How does a binder grip a surface where greasy and charged side chains lie side by side? On small ribosomal subunit protein bS6 from Eubacteriales, this site mixes valine, leucine and aromatic residues with glutamate, lysine and arginine, so a binder must cover nonpolar patches without stranding charges. Every effect described here is a computed judgement of a modelled structure, and none has been confirmed by experiment.

The target sequence is: MNKYELVYVLSTTQGDEAVAAASEKVQALVASKGTVTNVEEWGRRKLAYEIRDEKEGFYVVVNFEAAADAPYEIDRILKINEDVLRYLLIRKDN

The starting binder, a nanobody, is: EVQLVESGGGVVQPGGSLRLSCVASRISYSLFSVAWYRQTPGNQRDWLATIAFSEFTDYADSVKGRFTVSRDNAKNTVYLQMNSLRPEDTALYYCRDNFFDYWGQGTLVTVSS

A model of the two together, with the target as the first chain:
Amino acid sequence: MNKYELVYVLSTTQGDEAVAAASEKVQALVASKGTVTNVEEWGRRKLAYEIRDEKEGFYVVVNFEAAADAPYEIDRILKINEDVLRYLLIRKDN
Amino acid sequence: EVQLVESGGGVVQPGGSLRLSCVASRISYSLFSVAWYRQTPGNQRDWLATIAFSEFTDYADSVKGRFTVSRDNAKNTVYLQMNSLRPEDTALYYCRDNFFDYWGQGTLVTVSS
Repeated sequence: MNKYELVYVLSTTQGDEAVAAASEKVQALVASKGTVTNVEEWGRRKLAYEIRDEKEGFYVVVNFEAAADAPYEIDRILKINEDVLRYLLIRKDN
Repeated sequence: EVQLVESGGGVVQPGGSLRLSCVASRISYSLFSVAWYRQTPGNQRDWLATIAFSEFTDYADSVKGRFTVSRDNAKNTVYLQMNSLRPEDTALYYCRDNFFDYWGQGTLVTVSS
């Protein structure tokens, strides 16, 4: 089992309920591949640059533990998720 | 547009210390995964250290034990503490936002007697 950190940014254009649903979907995806150990919602923040004509997003940080193949599946699914503007997945090995 | 701003560079004697800072130009933008690099004339940028939002850190062998990357999330700032500086550490130092793949303009560190 390895430790990971996922940061993702959700589109906010469809309102707070849509953001919450999108976040739950991403968290469910992570939970289906491993064990979530922490979730921090940072909320609405400015993007470094526009993505899909959007200037802000809803930021969430998830720490989880999973087998080494889990990041590939998470990455594959997040790449095609229209609610996710940007994400970064980091393996935390010491 | 958000920009990264490095600061804290300067001239220091061998064996000395400096602390570099990396901030975003807008308070509403959060730094999550940040890396430090350095560049000497005629060379590519060399990776030095990375810090994740969770404060997990990783270092290049050339700086392990001498450099420490840290963060203060309340100030939205990432630091590079450089100790036991050597003349070969003279370089232009950059921070990079790994989340958006975005660089600062750099801060110059000169180690010379």

Numbering runs sequentially along each chain, without an antibody scheme. Substituted residues always belong to the binder, and the residues they touch to the target. Each trial modifies, and is compared with, the best design so far.

Problem: Y29 in CDR1 rests on target L47 and A48, while F53 in CDR2 covers W42 and V61 and hydrogen-bonds to E5 through its backbone. What does Y29F/F53G do?

Solution: Predicted affinity decreases, and no reliable binding arrangement emerges. Glycine may leave W42 and V61 uncovered, though either substitution could contribute.

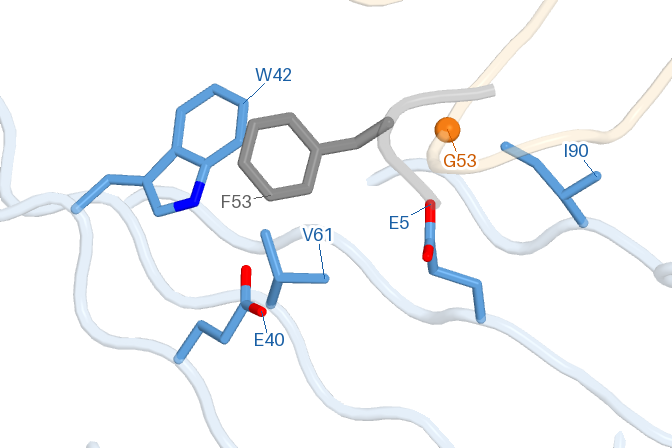
F53G near target E5, E40, W42 and V61, with the old side chain gray, the new one orange and target residues blue. Throughout, dashed lines are the polar contacts of just the one model drawn; the text counts only contacts that most of the models share.

Problem: F100 in CDR3 lies against target L47, A48, Y49 and R86, its backbone bonded to Y49. How does Y29W/F100V fare, which also alters the ring beside L47 and A48?

Solution: The pair is predicted to be deleterious, with the binder's placement uncertain. Valine may be too short, or tryptophan too bulky, for this loop.

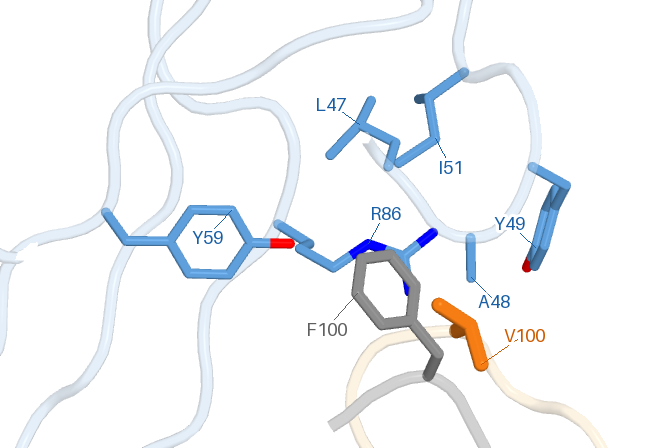
F100V beside target L47, A48, Y49 and R86.

Problem: In CDR1, S28 pairs backbone to backbone with target K46, and F32 covers V7, W42, Y59 and V61. What follows from S28D/F32A?

Solution: It is expected to reduce affinity, and the modelled complex is unreliable. Alanine plausibly leaves a nonpolar patch unfilled.

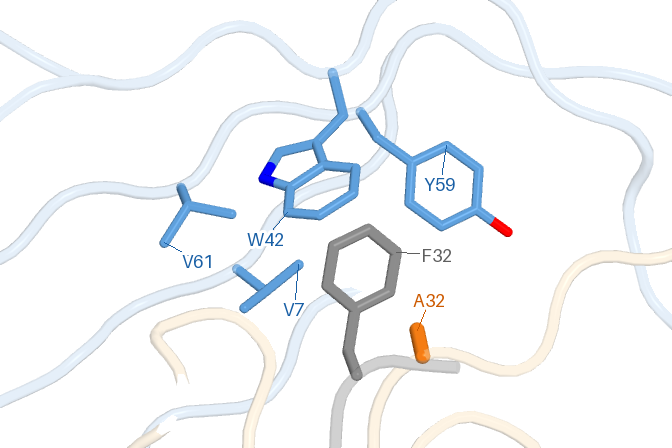
F32A facing target V7, W42, Y59 and V61.

Problem: F56 touches target K92, D93 and N94; N98 grazes L88; F99 covers V7, V9 and R86 through L88; and F100 meets the loop around A48. What about F56I/N98S/F99G/F100S?

Solution: These are predicted to destabilize the complex, leaving no trustworthy geometry. Stripping the neighbouring CDR3 rings probably removes much nonpolar contact.

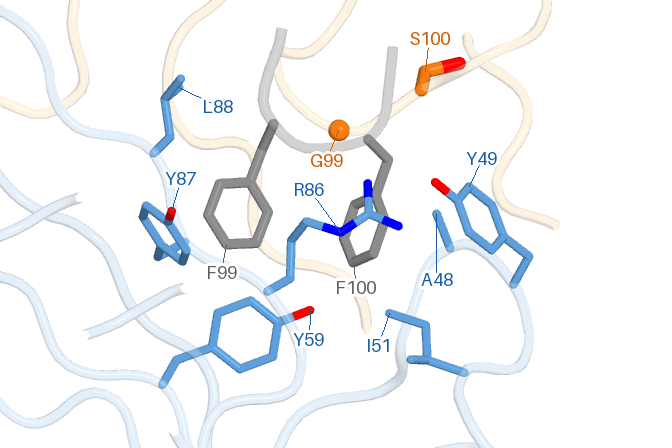
F99G/F100S laid onto the earlier design's pose, near target Y49, Y59, R86 and L88.

Problem: S33 brushes target L88 and I90, and F56 lies along the target's C-terminal tail. What comes of S33A/F56Y?

Solution: Predicted affinity falls. With the orientation in doubt, contacts cannot explain why such modest changes hurt.

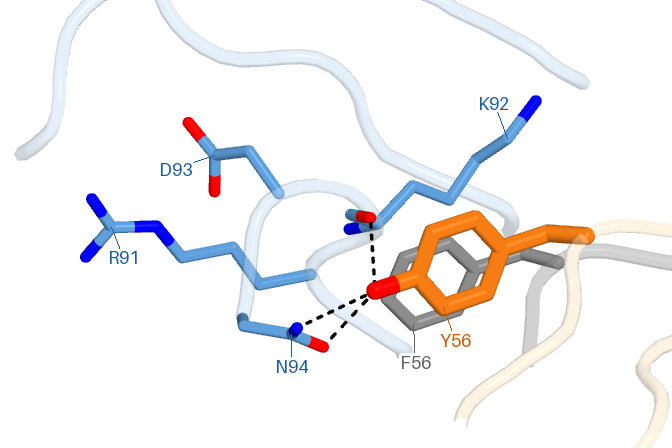
F56Y beside target K92, D93 and N94.

Problem: A52 lightly touches target E5 and I90, and F100 sits against L47 through Y49 and R86. How does A52T/F100Y compare?

Solution: It is predicted to be deleterious and yields no dependable arrangement. Either added hydroxyl might be awkward to bury.

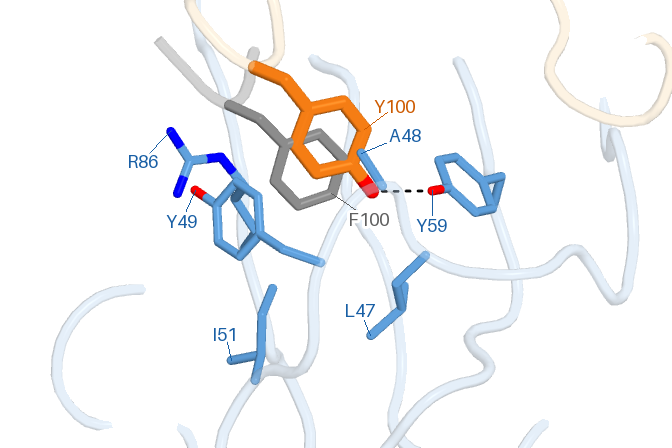
F100Y near target L47, Y49, Y59 and R86.

Problem: Y29N/F53L replaces the rings on target L47 and A48 and on W42 and V61. What is the effect?

Solution: It is expected to reduce affinity, with no clear docking position. Both sites may prefer a broad aromatic face.

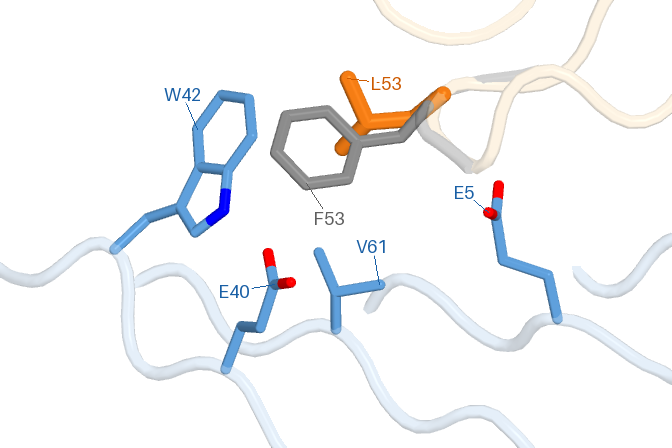
F53L near target E5, E40, W42 and V61.

Problem: N98 skims target L88, and F100 packs between the A48 loop and R86. What does N98G/F100R bring?

Solution: Predicted affinity decreases, and the fit is unresolved. Arginine may be repelled by target R86, while glycine could loosen CDR3.

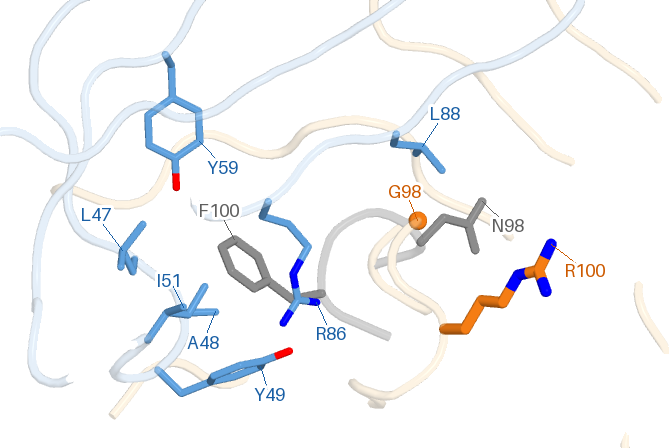
N98G/F100R laid onto the earlier design's pose, near target Y49, R86 and L88.

Problem: S30 grazes target W42 and R45, while F99 covers V7, V9 and R86 through L88 and bonds to R86 through its backbone. How does S30I/F99L fare?

Solution: Predicted affinity increases greatly, and both substitutions are carried forward. I30 packs against R45. L99 gives up L88 and the hydrogen bond but reaches Y59, as does binder F100, while binder N98 settles on L88. Leucine may seat CDR3 better, although isoleucine could share the credit.

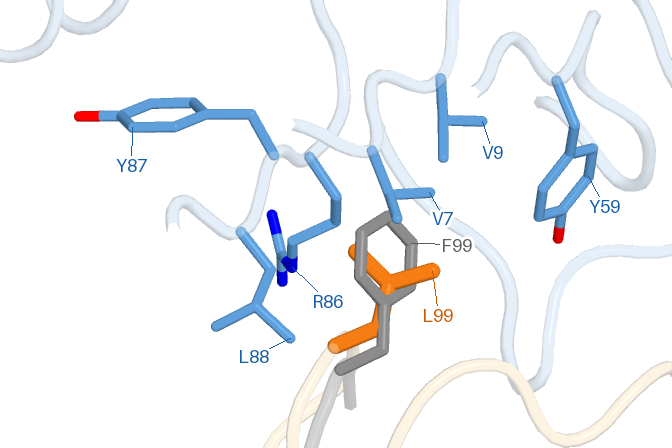
F99L among target V7, V9, Y59, R86 and L88.

Problem: S28 brushes target R45 and K46, I30 meets R45, F53 covers W42 and V61, and F56 touches K92 and D93. What does S28W/I30E/F53W/F56D do?

Solution: It is predicted to destabilize the complex severely, and no credible arrangement remains. Tryptophans may crowd the interface, and aspartate may repel target D93.

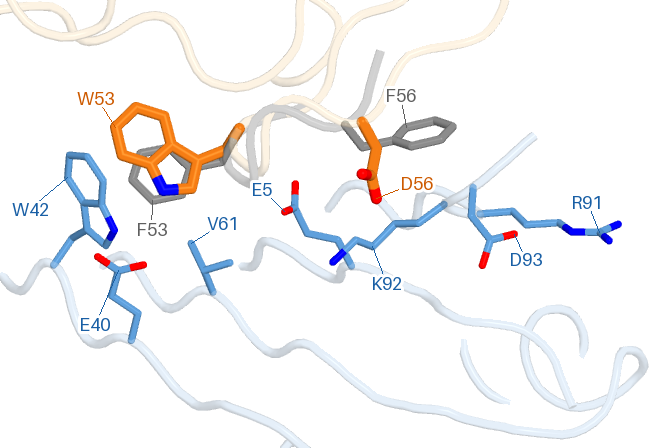
F53W/F56D near target E40, W42, K92 and D93.

Problem: In CDR3, N98 lies on target L88 and Y102 on A48. What follows from N98E/Y102I?

Solution: The pair is predicted to be neutral and is not kept. E98 only skims L88, and I102 shifts to Y49, so a loss and a gain may cancel.

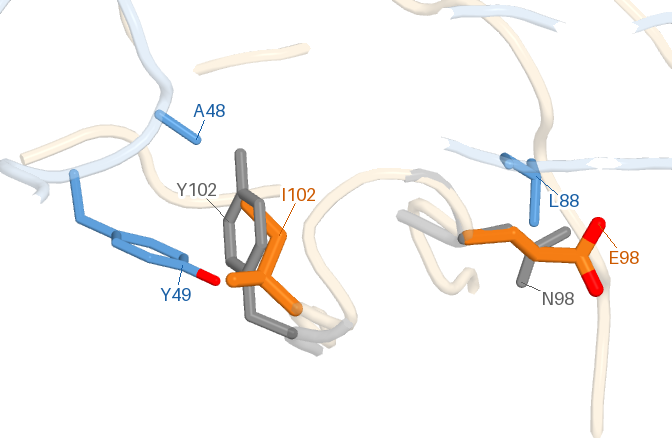
N98E/Y102I beside target A48, Y49 and L88.

Problem: F53 covers target W42 and V61, and D58 sits near the like charge of D93. What about F53Y/D58N?

Solution: Predicted affinity decreases. Y53 adds hydrogen bonds to E40 and W42, and N58 removes the repulsion without making a lasting contact. These apparently helpful changes do not explain the loss.

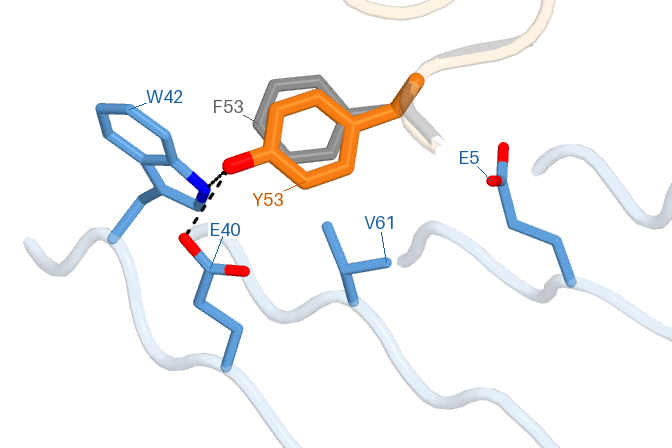
F53Y near target E5, E40, W42 and V61.

Problem: F32 and F53 share target W42 and V61, A52 grazes E5 and I90, and Y102 touches A48. How does F32V/A52L/F53Y/Y102F compare?

Solution: Predicted affinity is essentially unchanged, and the set is dropped. L52 packs on E5, I90 and K92, Y53 bonds to E40, and F102 retains A48. V32 loses Y59 and V61, however, and other packing lapses, perhaps offsetting the gains.

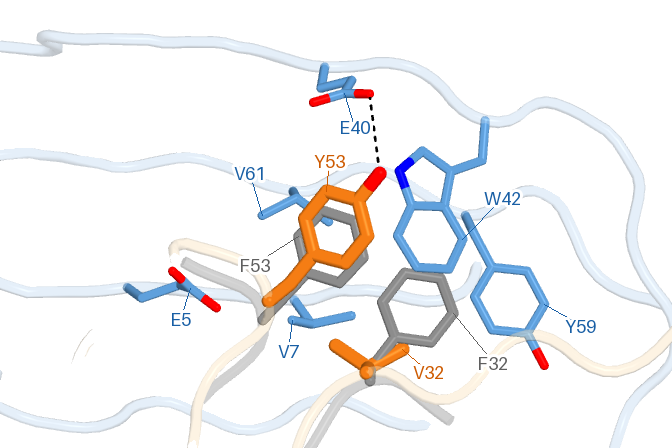
F32V/F53Y near target V7, E40, W42, Y59 and V61.

Problem: S28 and Y29 border target R45 through A48, F56 meets K92 and D93, and L99 covers V7, V9, Y59, R86 and Y87. What comes of S28Y/Y29K/F56L/L99I?

Solution: It is expected to reduce affinity sharply, leaving the placement unclear. Lysine near target K46, or isoleucine's different branching, could be responsible.

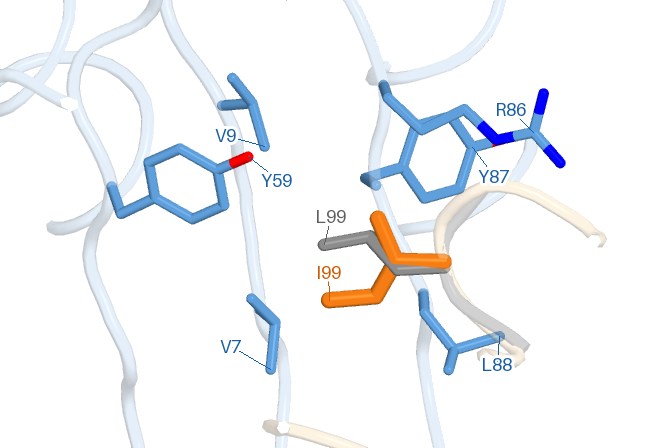
L99I among target V7, V9, Y59, R86 and Y87.

Problem: Y29 rests on target L47 and A48, and N98 on L88. What does Y29F/N98E do?

Solution: It is predicted to be strongly deleterious. F29 keeps its partners, while E98 withdraws from L88. A charge beside leucine may be costly, but N98E was tolerated alongside Y102I, so the size of the drop is unexplained.

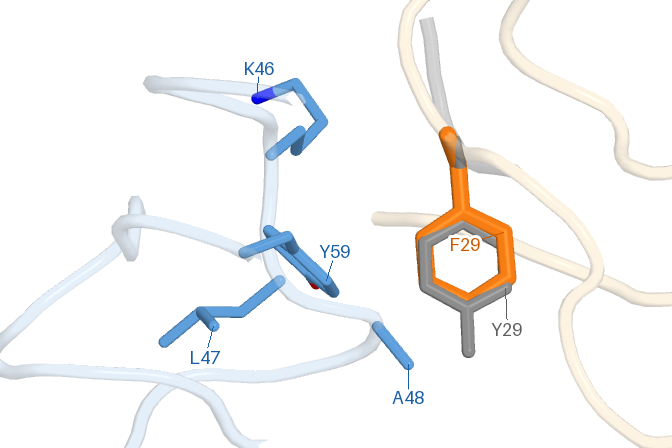
Y29F beside target K46, L47 and A48.

Problem: F53 lies on target W42 and V61, and Y102 on A48. How does F53Y/Y102I fare?

Solution: It is expected to enhance affinity and joins the best design so far. Y53 hydrogen-bonds to E40 and W42, and I102 moves onto Y49, although I30 leaves R45. Both substitutions appeared earlier without a net gain, so their benefit seems to depend on context.

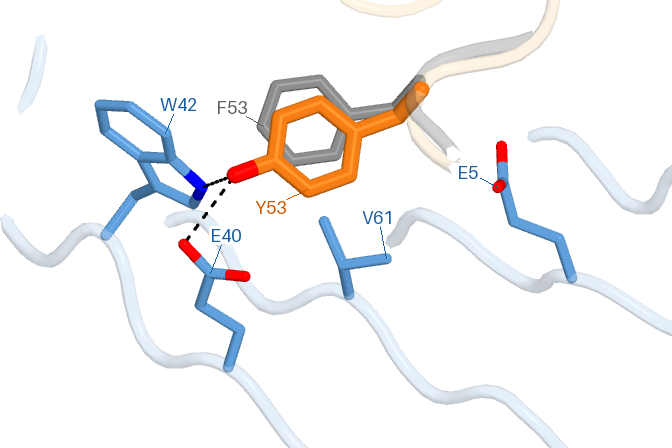
F53Y facing target E5, E40, W42 and V61.

Problem: Y29 touches target L47 and A48, S33 skims L88 and I90, and E55 and D58 in CDR2 have no stable partners. What follows from Y29F/S33V/E55G/D58N?

Solution: The set is predicted to stabilize the complex and is kept. V33 packs on L88 and I90, and N58 bonds to the backbone of R91 and D93. F29 retains only A48, G55 touches nothing consistently, and binder I30 regains R45. Better nonpolar cover and less negative charge may help, but no substitution is isolated, and Y29F and D58N also occurred in losing trials.

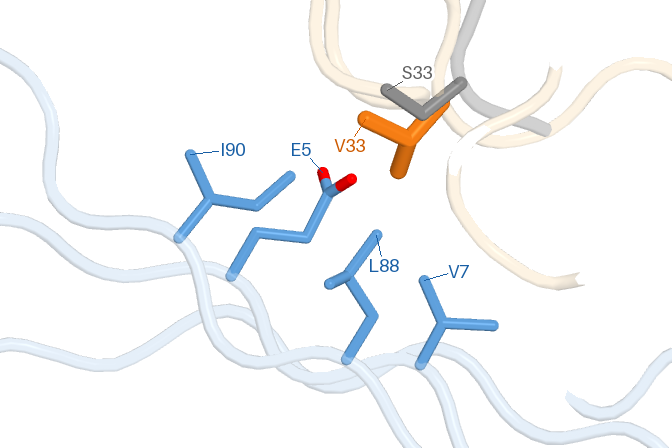
S33V near target E5, V7, L88 and I90.

The best design overall carries Y29F/S30I/S33V/F53Y/E55G/D58N/F99L/Y102I, with a confidently modelled interface and far higher predicted affinity than the start.

Its sequence is: EVQLVESGGGVVQPGGSLRLSCVASRISFILFVVAWYRQTPGNQRDWLATIAYSGFTNYADSVKGRFTVSRDNAKNTVYLQMNSLRPEDTALYYCRDNLFDIWGQGTLVTVSS

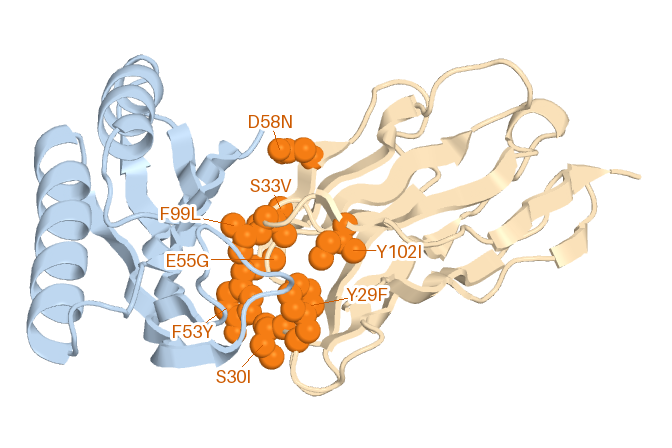
The final complex, with the target pale blue, the binder pale orange and side chains that differ from the start as orange spheres.

What, then, does this target want? The predictions favor a nonpolar core: binder L99 over target V7, V9 and Y59, F100 between the A48 loop and R86, and F32 over V7, W42 and V61. Branched nonpolar side chains at binder positions 30, 33 and 102 extend that cover to target R45, L88 and I90, and Y49, respectively. At the edges, they favor rings at binder 29 and 56, a tyrosine at 53 that can bond to target E40, and a neutral amide at 58 for the backbone of the target's tail.

They disfavor cutting the central rings down to glycine, alanine or serine, and placing like charges near target R86, K46 or D93. Every replacement of binder F56 or F100 came with lower predicted affinity. Because all trials combine substitutions, these preferences remain inferences about groups of changes.